# Substitutions in a minibinder against a terminase small subunit

The target is the terminase small subunit from Mycobacteriales.

Target sequence: MPRGLGTEGQKLWKGIVGEFDLGAEPHKVRILSDACATADVIKRLDDAARKAPLTVKGSMGQEVINPLIAQAQTARGQLAQLLGRLNFAGQDDD

Starting binder sequence: QALRPKHSSLKGLEFIANFIDEIFKGLKEFKNIEAIKNLISQISDLLDALEESPEYIKEKKKLKKKLKKIKKKMKKYLEKLEKAEQ

In silico complex, binder last:
């Protein structure tokens, strides 16, 4: 298990390596490590956003979405892409 | 070059399905259409892989129902987003 994973990263790692064999595909191990780190980033952003205002003032004085919330959405999109590259369903990707 | 399940890994497929559903729940607030389409595709692929498996008929049926329910939720929400985009 990669060093430095938080609770969400460890949960994802353990859930995957307990049920799937990664031994033949070292690049998939790297992708999984990145996915676990991304899950931790999402958790940290969500926690920070929960403690911060939902909106902040923009440069024109208008209310805009908190950047922490916006970044959590970007990270979720990244996590979805990483999971797709792991190809749990066994689809041909060549 | 798919990851190979260790033991007819219905547990593995269920874990992934649950994880995909949690990502989807977080995505709903911000109209990330491309990520939702990606997740729907992954659930569809899991359903296809599950139908090719000959094992554990009762547990397979239960997981299949769960995957279809998750896919339906995602497709319904995607349809709403695409209509709002017009």
């Amino acid at each position: 298990m990669p060093r430095g994973l938080g609770t969400e990263g460890q949960k994802l790692w353990k859930g995957i390596v307990g049920e799937f064999d990664l031994g033949a595909e070292p690049h998939k191990v790297r992708i999984l490590s990145d996915a676990c780190a991304t899950a931790d980033v999402i958790k940290r952003l969500d926690d920070a956003a929960r403690k911060a205002p939902l909106t902040v003032k923009g440069s024109m004085g208008q209310e805009v979405i908190n950047p922490l919330i916006a970044q959590a959405q970007t990270a979720r999109g990244q996590l979805a892409q990483l999971l797709g590259r792991l190809n749990f369903a066994g689809q041909d990707d060549d | 070059q798919a990851l190979r399940p260790k033991h007819s890994s219905l547990k593995g497929l269920e874990f992934i399905a649950n994880f995909i559903d949690e990502i989807f729940k977080g995505l709903k607030e911000f109209k990330n259409i491309e990520a939702i389409k990606n997740l729907i595709s992954q659930i569809s692929d899991l359903l296809d892989a599950l139908e090719e498996s000959p094992e554990y008929i009762k547990e397979k049926k239960k997981l299949k129902k769960k995957l279809k329910k998750i896919k339906k939720k995602m497709k319904k929400y995607l349809e709403k987003l695409e209509k709002a985009e017009q």

Every structure and binding outcome described here is a computed prediction, and none has been measured.

## Lysine in place of Leu3

The first candidate puts lysine in place of Leu3, which lies in the binder's N-terminal loop against the target's Leu22, Lys28, Leu86 and Phe88. Once the substitution is made, the binder is predicted to grip about as tightly as the starting sequence, which remains the working design. The lysine finds no lasting partner, and neighbouring binder residues lose contacts, while the binder's Ile20 gains one with target Leu83. These changes do not readily explain the even result.

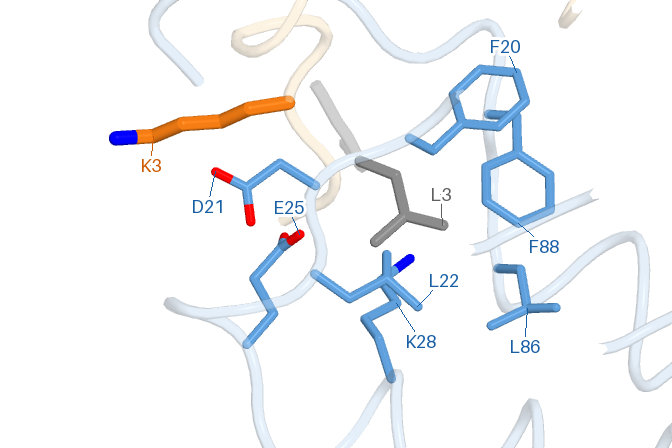
Lysine (orange) in place of Leu3 (gray), with target residues in blue, including Leu22, Lys28, Leu86 and Phe88. Here and below, any dashes link polar atoms that lie close in one sampled model; the description keeps to bonds found in a majority of the models.

## Threonine in place of Asp48

Threonine goes in place of Asp48, a residue of the binder's second helix that only grazes target Gln91. The prediction is that binding stays flat, so the aspartate is kept. Threonine makes no persistent contact with the target, and the position is probably too peripheral for the loss of its charge to matter.

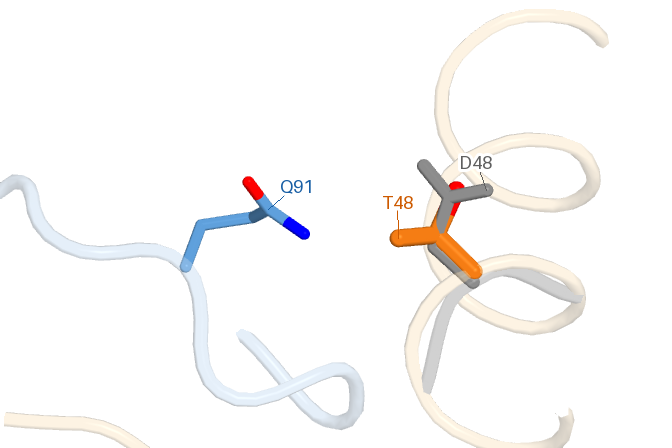
Threonine in place of Asp48, shown with target Gln91.

## Asparagine in place of Asp45

One turn back along that helix, asparagine is tried in place of Asp45, which rests against target Gln91. In a word, predicted binding is better, and this candidate becomes the working design. Asn45 lies against target Gly90, and the binder's Ala2 and Leu3 gain backbone hydrogen bonds to target Asp92 and Ala89, respectively, although some packing by binder Leu3 and Leu46 is lost. The amide keeps the size of aspartate without its charge, which may let the target's acidic tail settle closer to the binder.

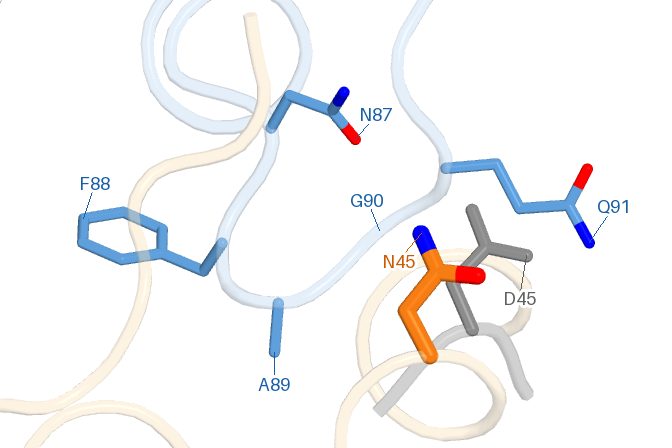
Asparagine in place of Asp45, with the target stretch from Asn87 to Gln91.

## Valine in place of Leu39

This candidate has valine in place of Leu39, whose side chain reaches from the second helix to target Ala80. The substitution is expected to make the binder bind worse and is dropped. Valine only brushes that alanine, and the hydrogen bond from binder Ala2 to target Asp92 disappears. A shorter side chain probably cannot span the gap to so small a partner.

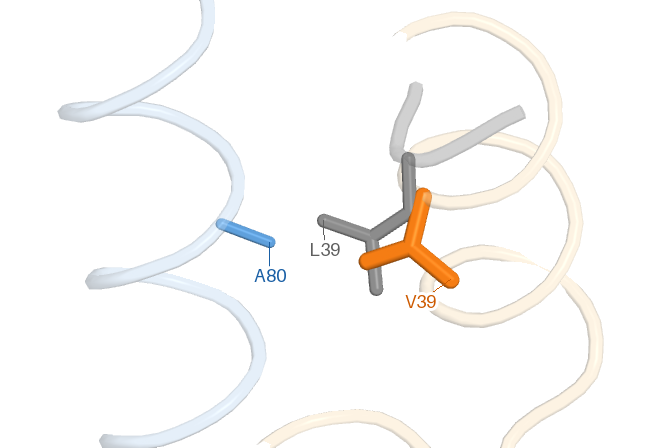
Valine in place of Leu39, shown with target Ala80.

## Glycine in place of Ala2

In the N-terminal loop, glycine is put in place of Ala2, which touches the target's Ala89 and Gly90 and hydrogen-bonds through its backbone to Asp92. With this change, the modelled grip is about as tight as that of the working design, which stands. Glycine makes only glancing contacts, but the binder's Leu3 gains a backbone hydrogen bond to target Leu86, and its Lys28 and Asn32 bond to target Gln73. These gains may offset what the alanine supplies.

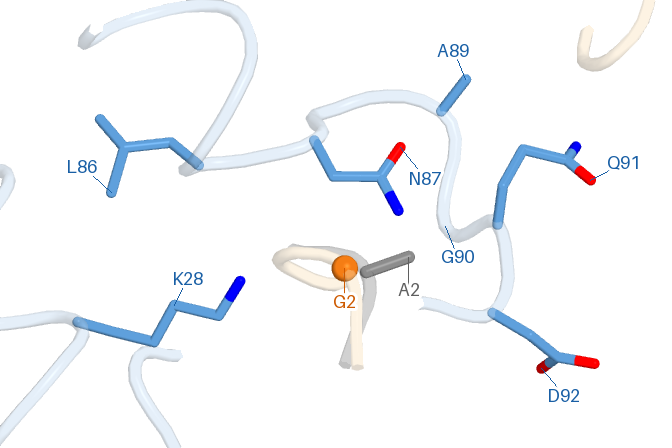
Glycine in place of Ala2, with target residues including Ala89, Gly90 and Asp92.

## Aspartate in place of Ala2

Aspartate in place of Ala2 brings a negative charge to the same site, beside the target's Ala89, Gly90 and Asp92. The computed call is that binding goes down, so alanine stays. The aspartate merely skims target Asp21, and the binder's loop loses hydrogen bonds to target Lys28 and Asn87. Since glycine is tolerated, repulsion from the target's acidic tail is a likelier cause than any strict need for alanine.

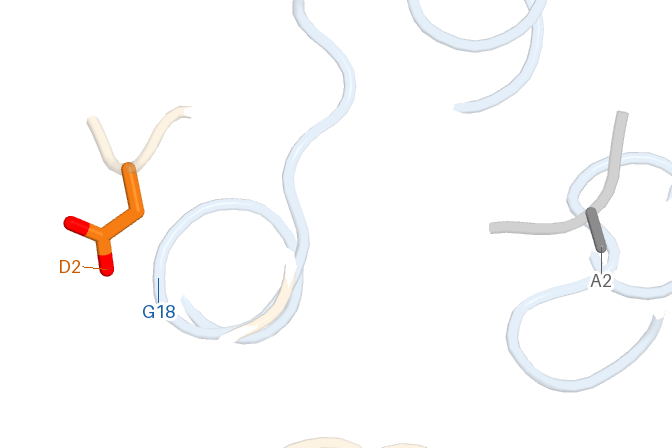
Aspartate in place of Ala2, with the earlier binder overlaid on the new pose and target Gly18 drawn.

## Leucine in place of Gln42

Leucine goes in place of Gln42, a second-helix residue that hydrogen-bonds to the backbone of target Ala80 and lies against target Leu83 and Gly84. Summed up briefly, the prediction is far worse, and the candidate is discarded. Leucine preserves the packing but its side chain cannot form the hydrogen bond. The binder also loses bonds to target Glu19, Ala89 and Asp92. This suggests that the glutamine is a polar anchor for which hydrophobic contact cannot substitute.

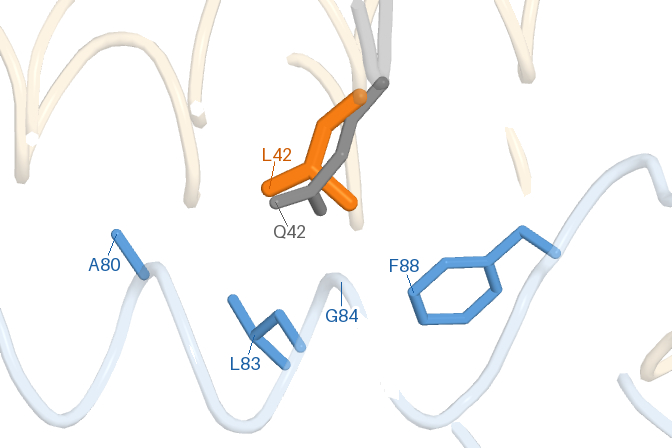
Leucine in place of Gln42, with target Ala80, Leu83, Gly84 and Phe88.

## Asparagine in place of Leu46

A turn further along, asparagine is set in place of Leu46, which leans on target Phe88. This makes the binder bind worse in the prediction, and leucine is retained. Asparagine has only faint contact with target Phe88 and Ala89, and the binder's loop loses its backbone hydrogen bonds to target Ala89 and Asp92. A polar amide is probably a poor cover for the aromatic ring, which may unsettle the target tail that follows it.

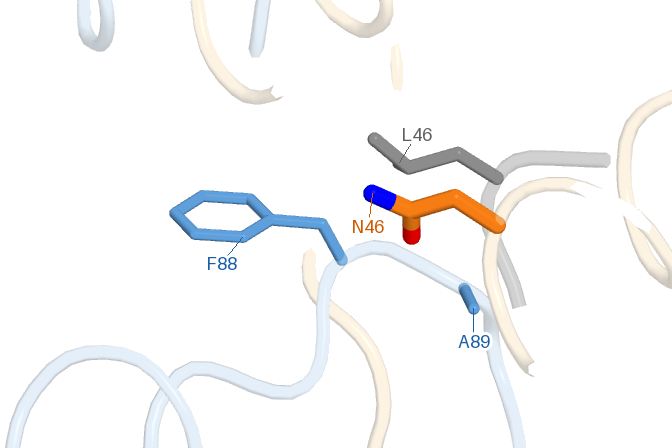
Asparagine in place of Leu46, with target Phe88 and Ala89.

## Histidine in place of Arg4

Histidine is tried in place of Arg4, a loop residue that pairs backbones with target Asp21, hydrogen-bonds to the backbone of target Gly90 and forms a salt bridge with target Asp92. After the exchange, the binder is expected to hold about as tightly as the working design, which keeps arginine. Histidine maintains the backbone pairing and both touches and hydrogen-bonds to Asp92, so the salt bridge appears replaceable by another polar contact.

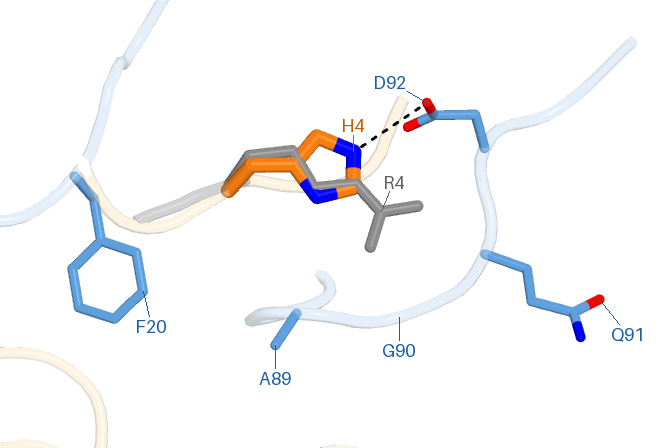
Histidine in place of Arg4, with target Phe20 and Ala89 through Asp92.

## Serine in place of Gln1

At the binder's N-terminus, serine goes in place of Gln1, which contacts target Glu25 and bonds through its backbone to target Lys28. Here the predicted binding is up, and serine joins Asn45 in the working design. Ser1 keeps the bond to Lys28, hydrogen-bonds to Glu25 and adds a backbone bond to target Asn87, while binder Leu3 also comes against Glu25. The small hydroxyl side chain probably lets the chain end sit more snugly among these polar groups.

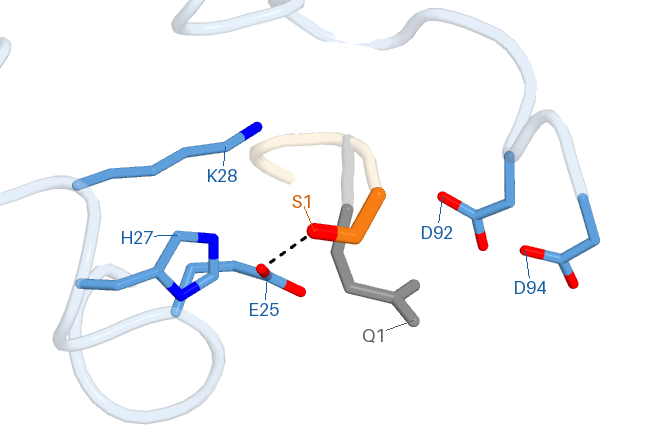
Serine in place of Gln1, with target residues including Glu25, His27 and Lys28.

## Tyrosine in place of Leu13

In the first helix, tyrosine is put in place of Leu13, which scarcely reaches the target's Phe20 and Ala89. The word for this prediction is neutral, and the substitution is not adopted. Tyrosine does settle against target Phe20, but the binder's Phe30 loses contact with target Ile65, Ile69 and Gln73. The local gain may be cancelled by that loss elsewhere.

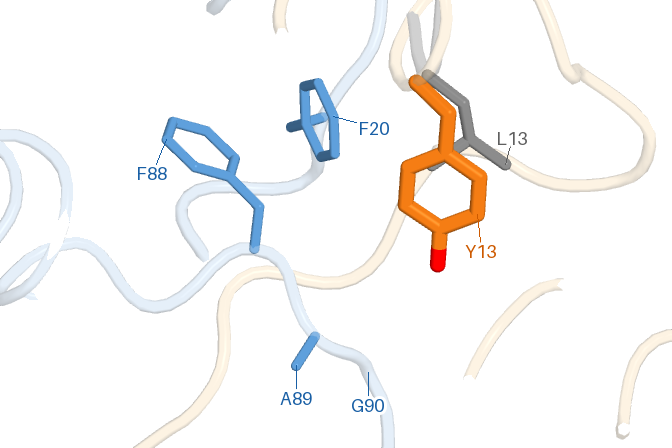
Tyrosine in place of Leu13, with target Phe20, Phe88, Ala89 and Gly90.

## Aspartate in place of Lys11

Aspartate in place of the binder's Lys11 reverses the charge of a first-helix residue that forms a salt bridge with target Glu19. The binder is modelled as binding essentially no differently, and lysine stays. The aspartate sits near the like-charged glutamate, and binder Leu3 loses contact with target Glu25. The contacts do not explain this tolerance, though water may screen the charges.

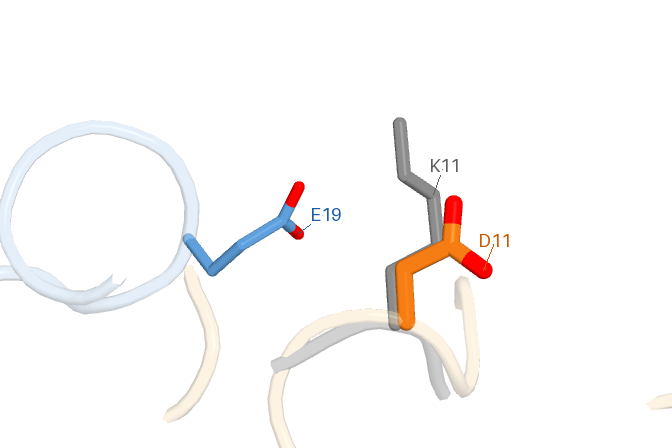
Aspartate in place of binder Lys11, shown with target Glu19.

## Serine in place of Gln42

Serine in place of Gln42 shortens the side chain that bonds to the backbone of target Ala80 and covers target Leu83 and Gly84. Once it is introduced, the binder is predicted to grip far more loosely than the working design, which is unchanged. Serine loses the bond and hardly meets the other two residues. New contacts from binder Asn38 and Asn45 to target Ala80 and Asn87 do not compensate. Polarity alone seems insufficient without the reach of glutamine.

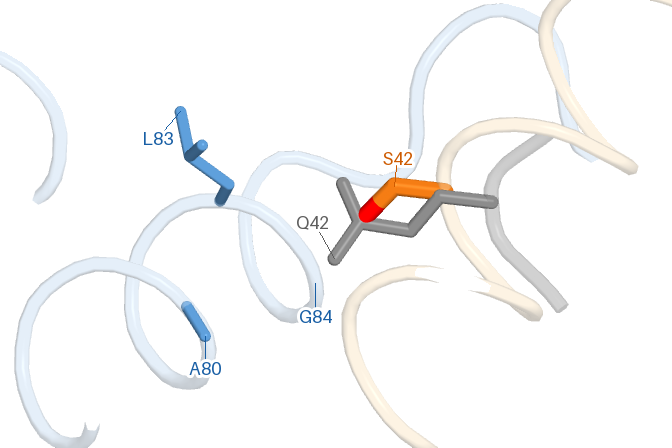
Serine in place of Gln42, with target Ala80, Leu83 and Gly84.

## Asparagine in place of Gln42

Asparagine in place of Gln42 keeps the amide that meets the backbone of target Ala80, on a side chain one methylene shorter. The forecast is that binding falls, and glutamine is kept. Asparagine still touches target Leu83 but loses both the hydrogen bond and the contact with target Gly84. Leucine, serine and asparagine all lack that bond, which points to a need for an amide at the proper distance. The contacts leave unclear why asparagine costs less than the others.

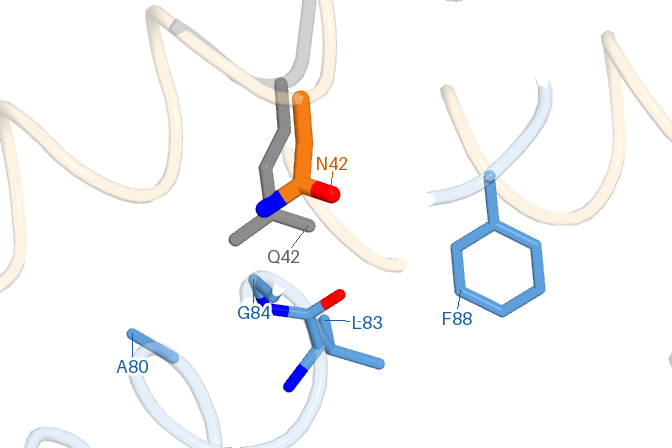
Asparagine in place of Gln42, with target Ala80, Leu83, Gly84 and Phe88.

## Asparagine in place of Phe15

This candidate carries asparagine in place of Phe15, whose ring extends from the first helix across the target's Leu12, Gly15 and Ile16. Put in one word, the computed outcome is worse, and the change is set aside. Asparagine holds no stable contact, binder Lys11 no longer rests on target Glu19, and binder Gln42 loses its bond to target Ala80. Glycine leaves a shallow hollow on a helix, which a broad ring probably fills better than a small amide.

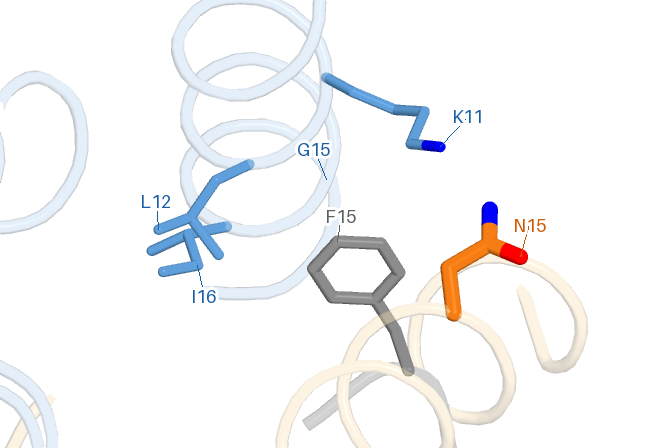
Asparagine in place of Phe15, with target Lys11, Leu12, Gly15 and Ile16.

## Tryptophan in place of Leu3

Tryptophan is tried in place of Leu3, which now nestles among the target's Phe20, Leu22, Glu25, Lys28, Leu86 and Phe88 and pairs backbones with target Asn87 and Ala89. The substitution is predicted to make binding worse, so leucine remains. Tryptophan keeps most of those neighbours and hydrogen-bonds to the backbone of target Leu86, but the pairing disappears, as do bonds from binder Ser1, Ala2 and Arg4. The bulky ring probably displaces the loop. The tolerance of lysine here may reflect its different background, since the starting design has a less developed network to disturb.

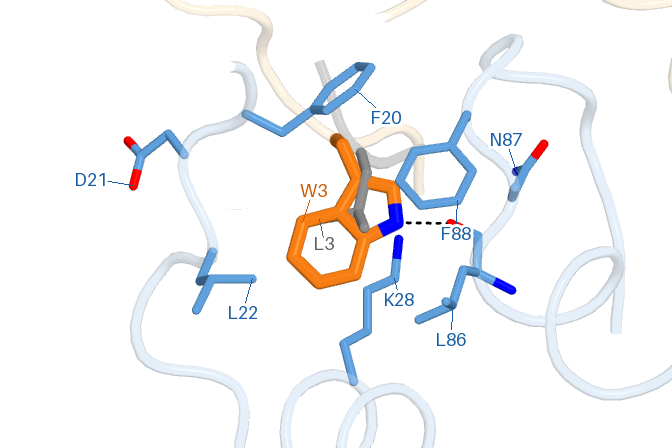
Tryptophan in place of Leu3, with target residues including Phe20, Leu22, Leu86 and Phe88.

## Arginine in place of Lys11

Arginine in place of the binder's Lys11 conserves the positive charge paired with target Glu19. With this substitution, the expected grip is about as tight as before, and the working design keeps lysine. Arginine reproduces the packing and the salt bridge, while binder Phe30 loses touch with target Ile65 and Ile69. Together with the aspartate result, this suggests that charge at this position counts for little.

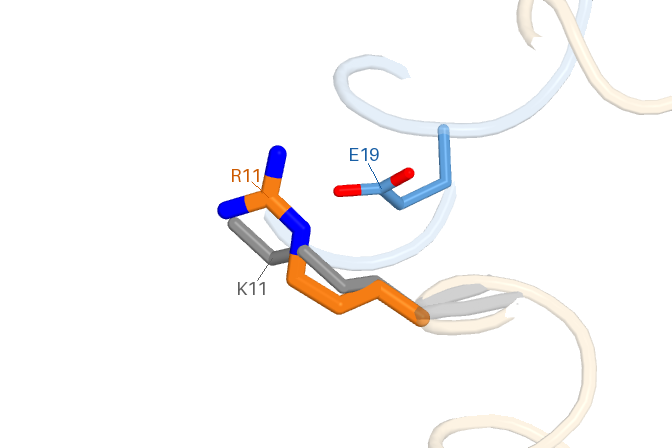
Arginine in place of binder Lys11, shown with target Glu19.

## Serine in place of Phe15

Serine in place of Phe15 puts a small hydroxyl where the ring covers the target's Leu12, Gly15 and Ile16. The call from the prediction is that binding drops, and the candidate is not taken forward. Serine has no enduring partner, and binder Gln42 again loses its bond to target Ala80. Scattered gains, such as binder Phe19 meeting target Ala39, apparently cannot make up for the uncovered patch.

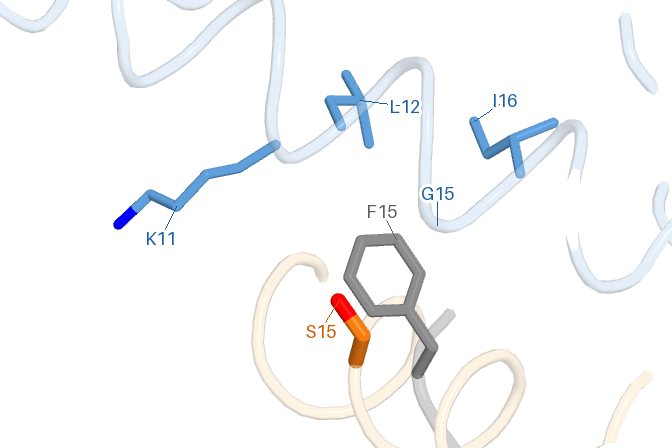
Serine in place of Phe15, with target Lys11, Leu12, Gly15 and Ile16.

## Glutamine in place of Phe15

Glutamine in place of Phe15 offers a longer polar side chain to the same target patch of Leu12, Gly15 and Ile16. In short, modelled binding is worse, and phenylalanine stays. Glutamine reaches the glycine but neither hydrophobic neighbour, while binder Ser1 and Ile23 gain contacts with target Asp94 and Leu83. The hydrogen bond from binder Gln42 survives this time, so lost hydrophobic packing is the likeliest cause shared by all three replacements.

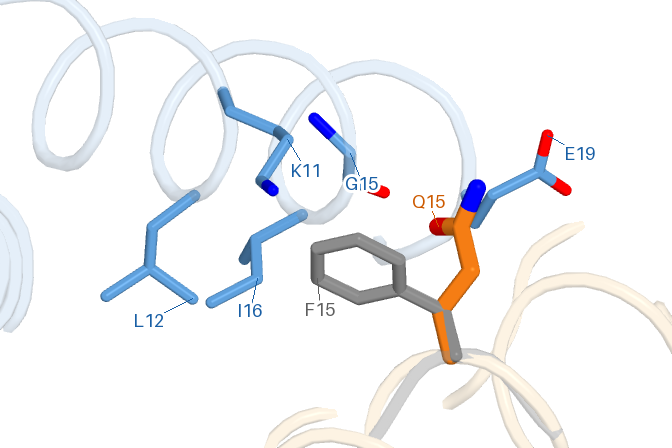
Glutamine in place of Phe15, with target residues including Leu12, Gly15, Ile16 and Glu19.

## The design with serine in place of Gln1 and asparagine in place of Asp45

The best design overall carries these two substitutions. It is predicted to bind far better than the starting sequence, and its interface is modelled with confidence.

Final binder sequence: SALRPKHSSLKGLEFIANFIDEIFKGLKEFKNIEAIKNLISQISNLLDALEESPEYIKEKKKLKKKLKKIKKKMKKYLEKLEKAEQ

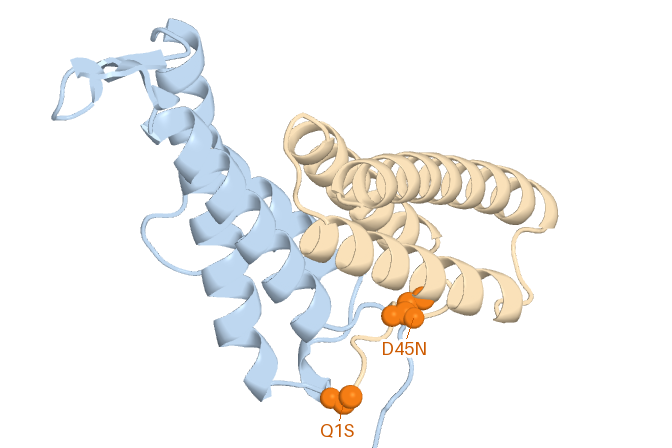
The whole final complex, with the target in pale blue, the binder in pale orange and the side chains of Ser1 and Asn45 as orange spheres.

Against this target, the predictions most strongly favor glutamine at binder position 42, where it reaches the backbone of target Ala80. They also favor substantial hydrophobic side chains on the binder's helices: Phe15 over target Leu12, Gly15 and Ile16, Leu39 against target Ala80, and Leu46 against target Phe88. The binder's Ile16, Phe19 and Ile23 extend this surface, although no substitution tests them.

In the N-terminal loop, the predictions favor residues that allow close backbone hydrogen bonding: serine at position 1, alanine or glycine at position 2, and leucine over tryptophan at position 3. Near the target's acidic tail, they prefer a neutral amide at binder position 45. Binder positions 4, 11, 13 and 48 tolerate the substitutions tried without benefiting from them.

The changes to avoid, as modelled, are aspartate at binder positions 2 and 45, excess bulk at 3, a shorter side chain at 39, polar replacements at 15 and 46, and above all a side chain at 42 that gives up the hydrogen bond to the target's backbone.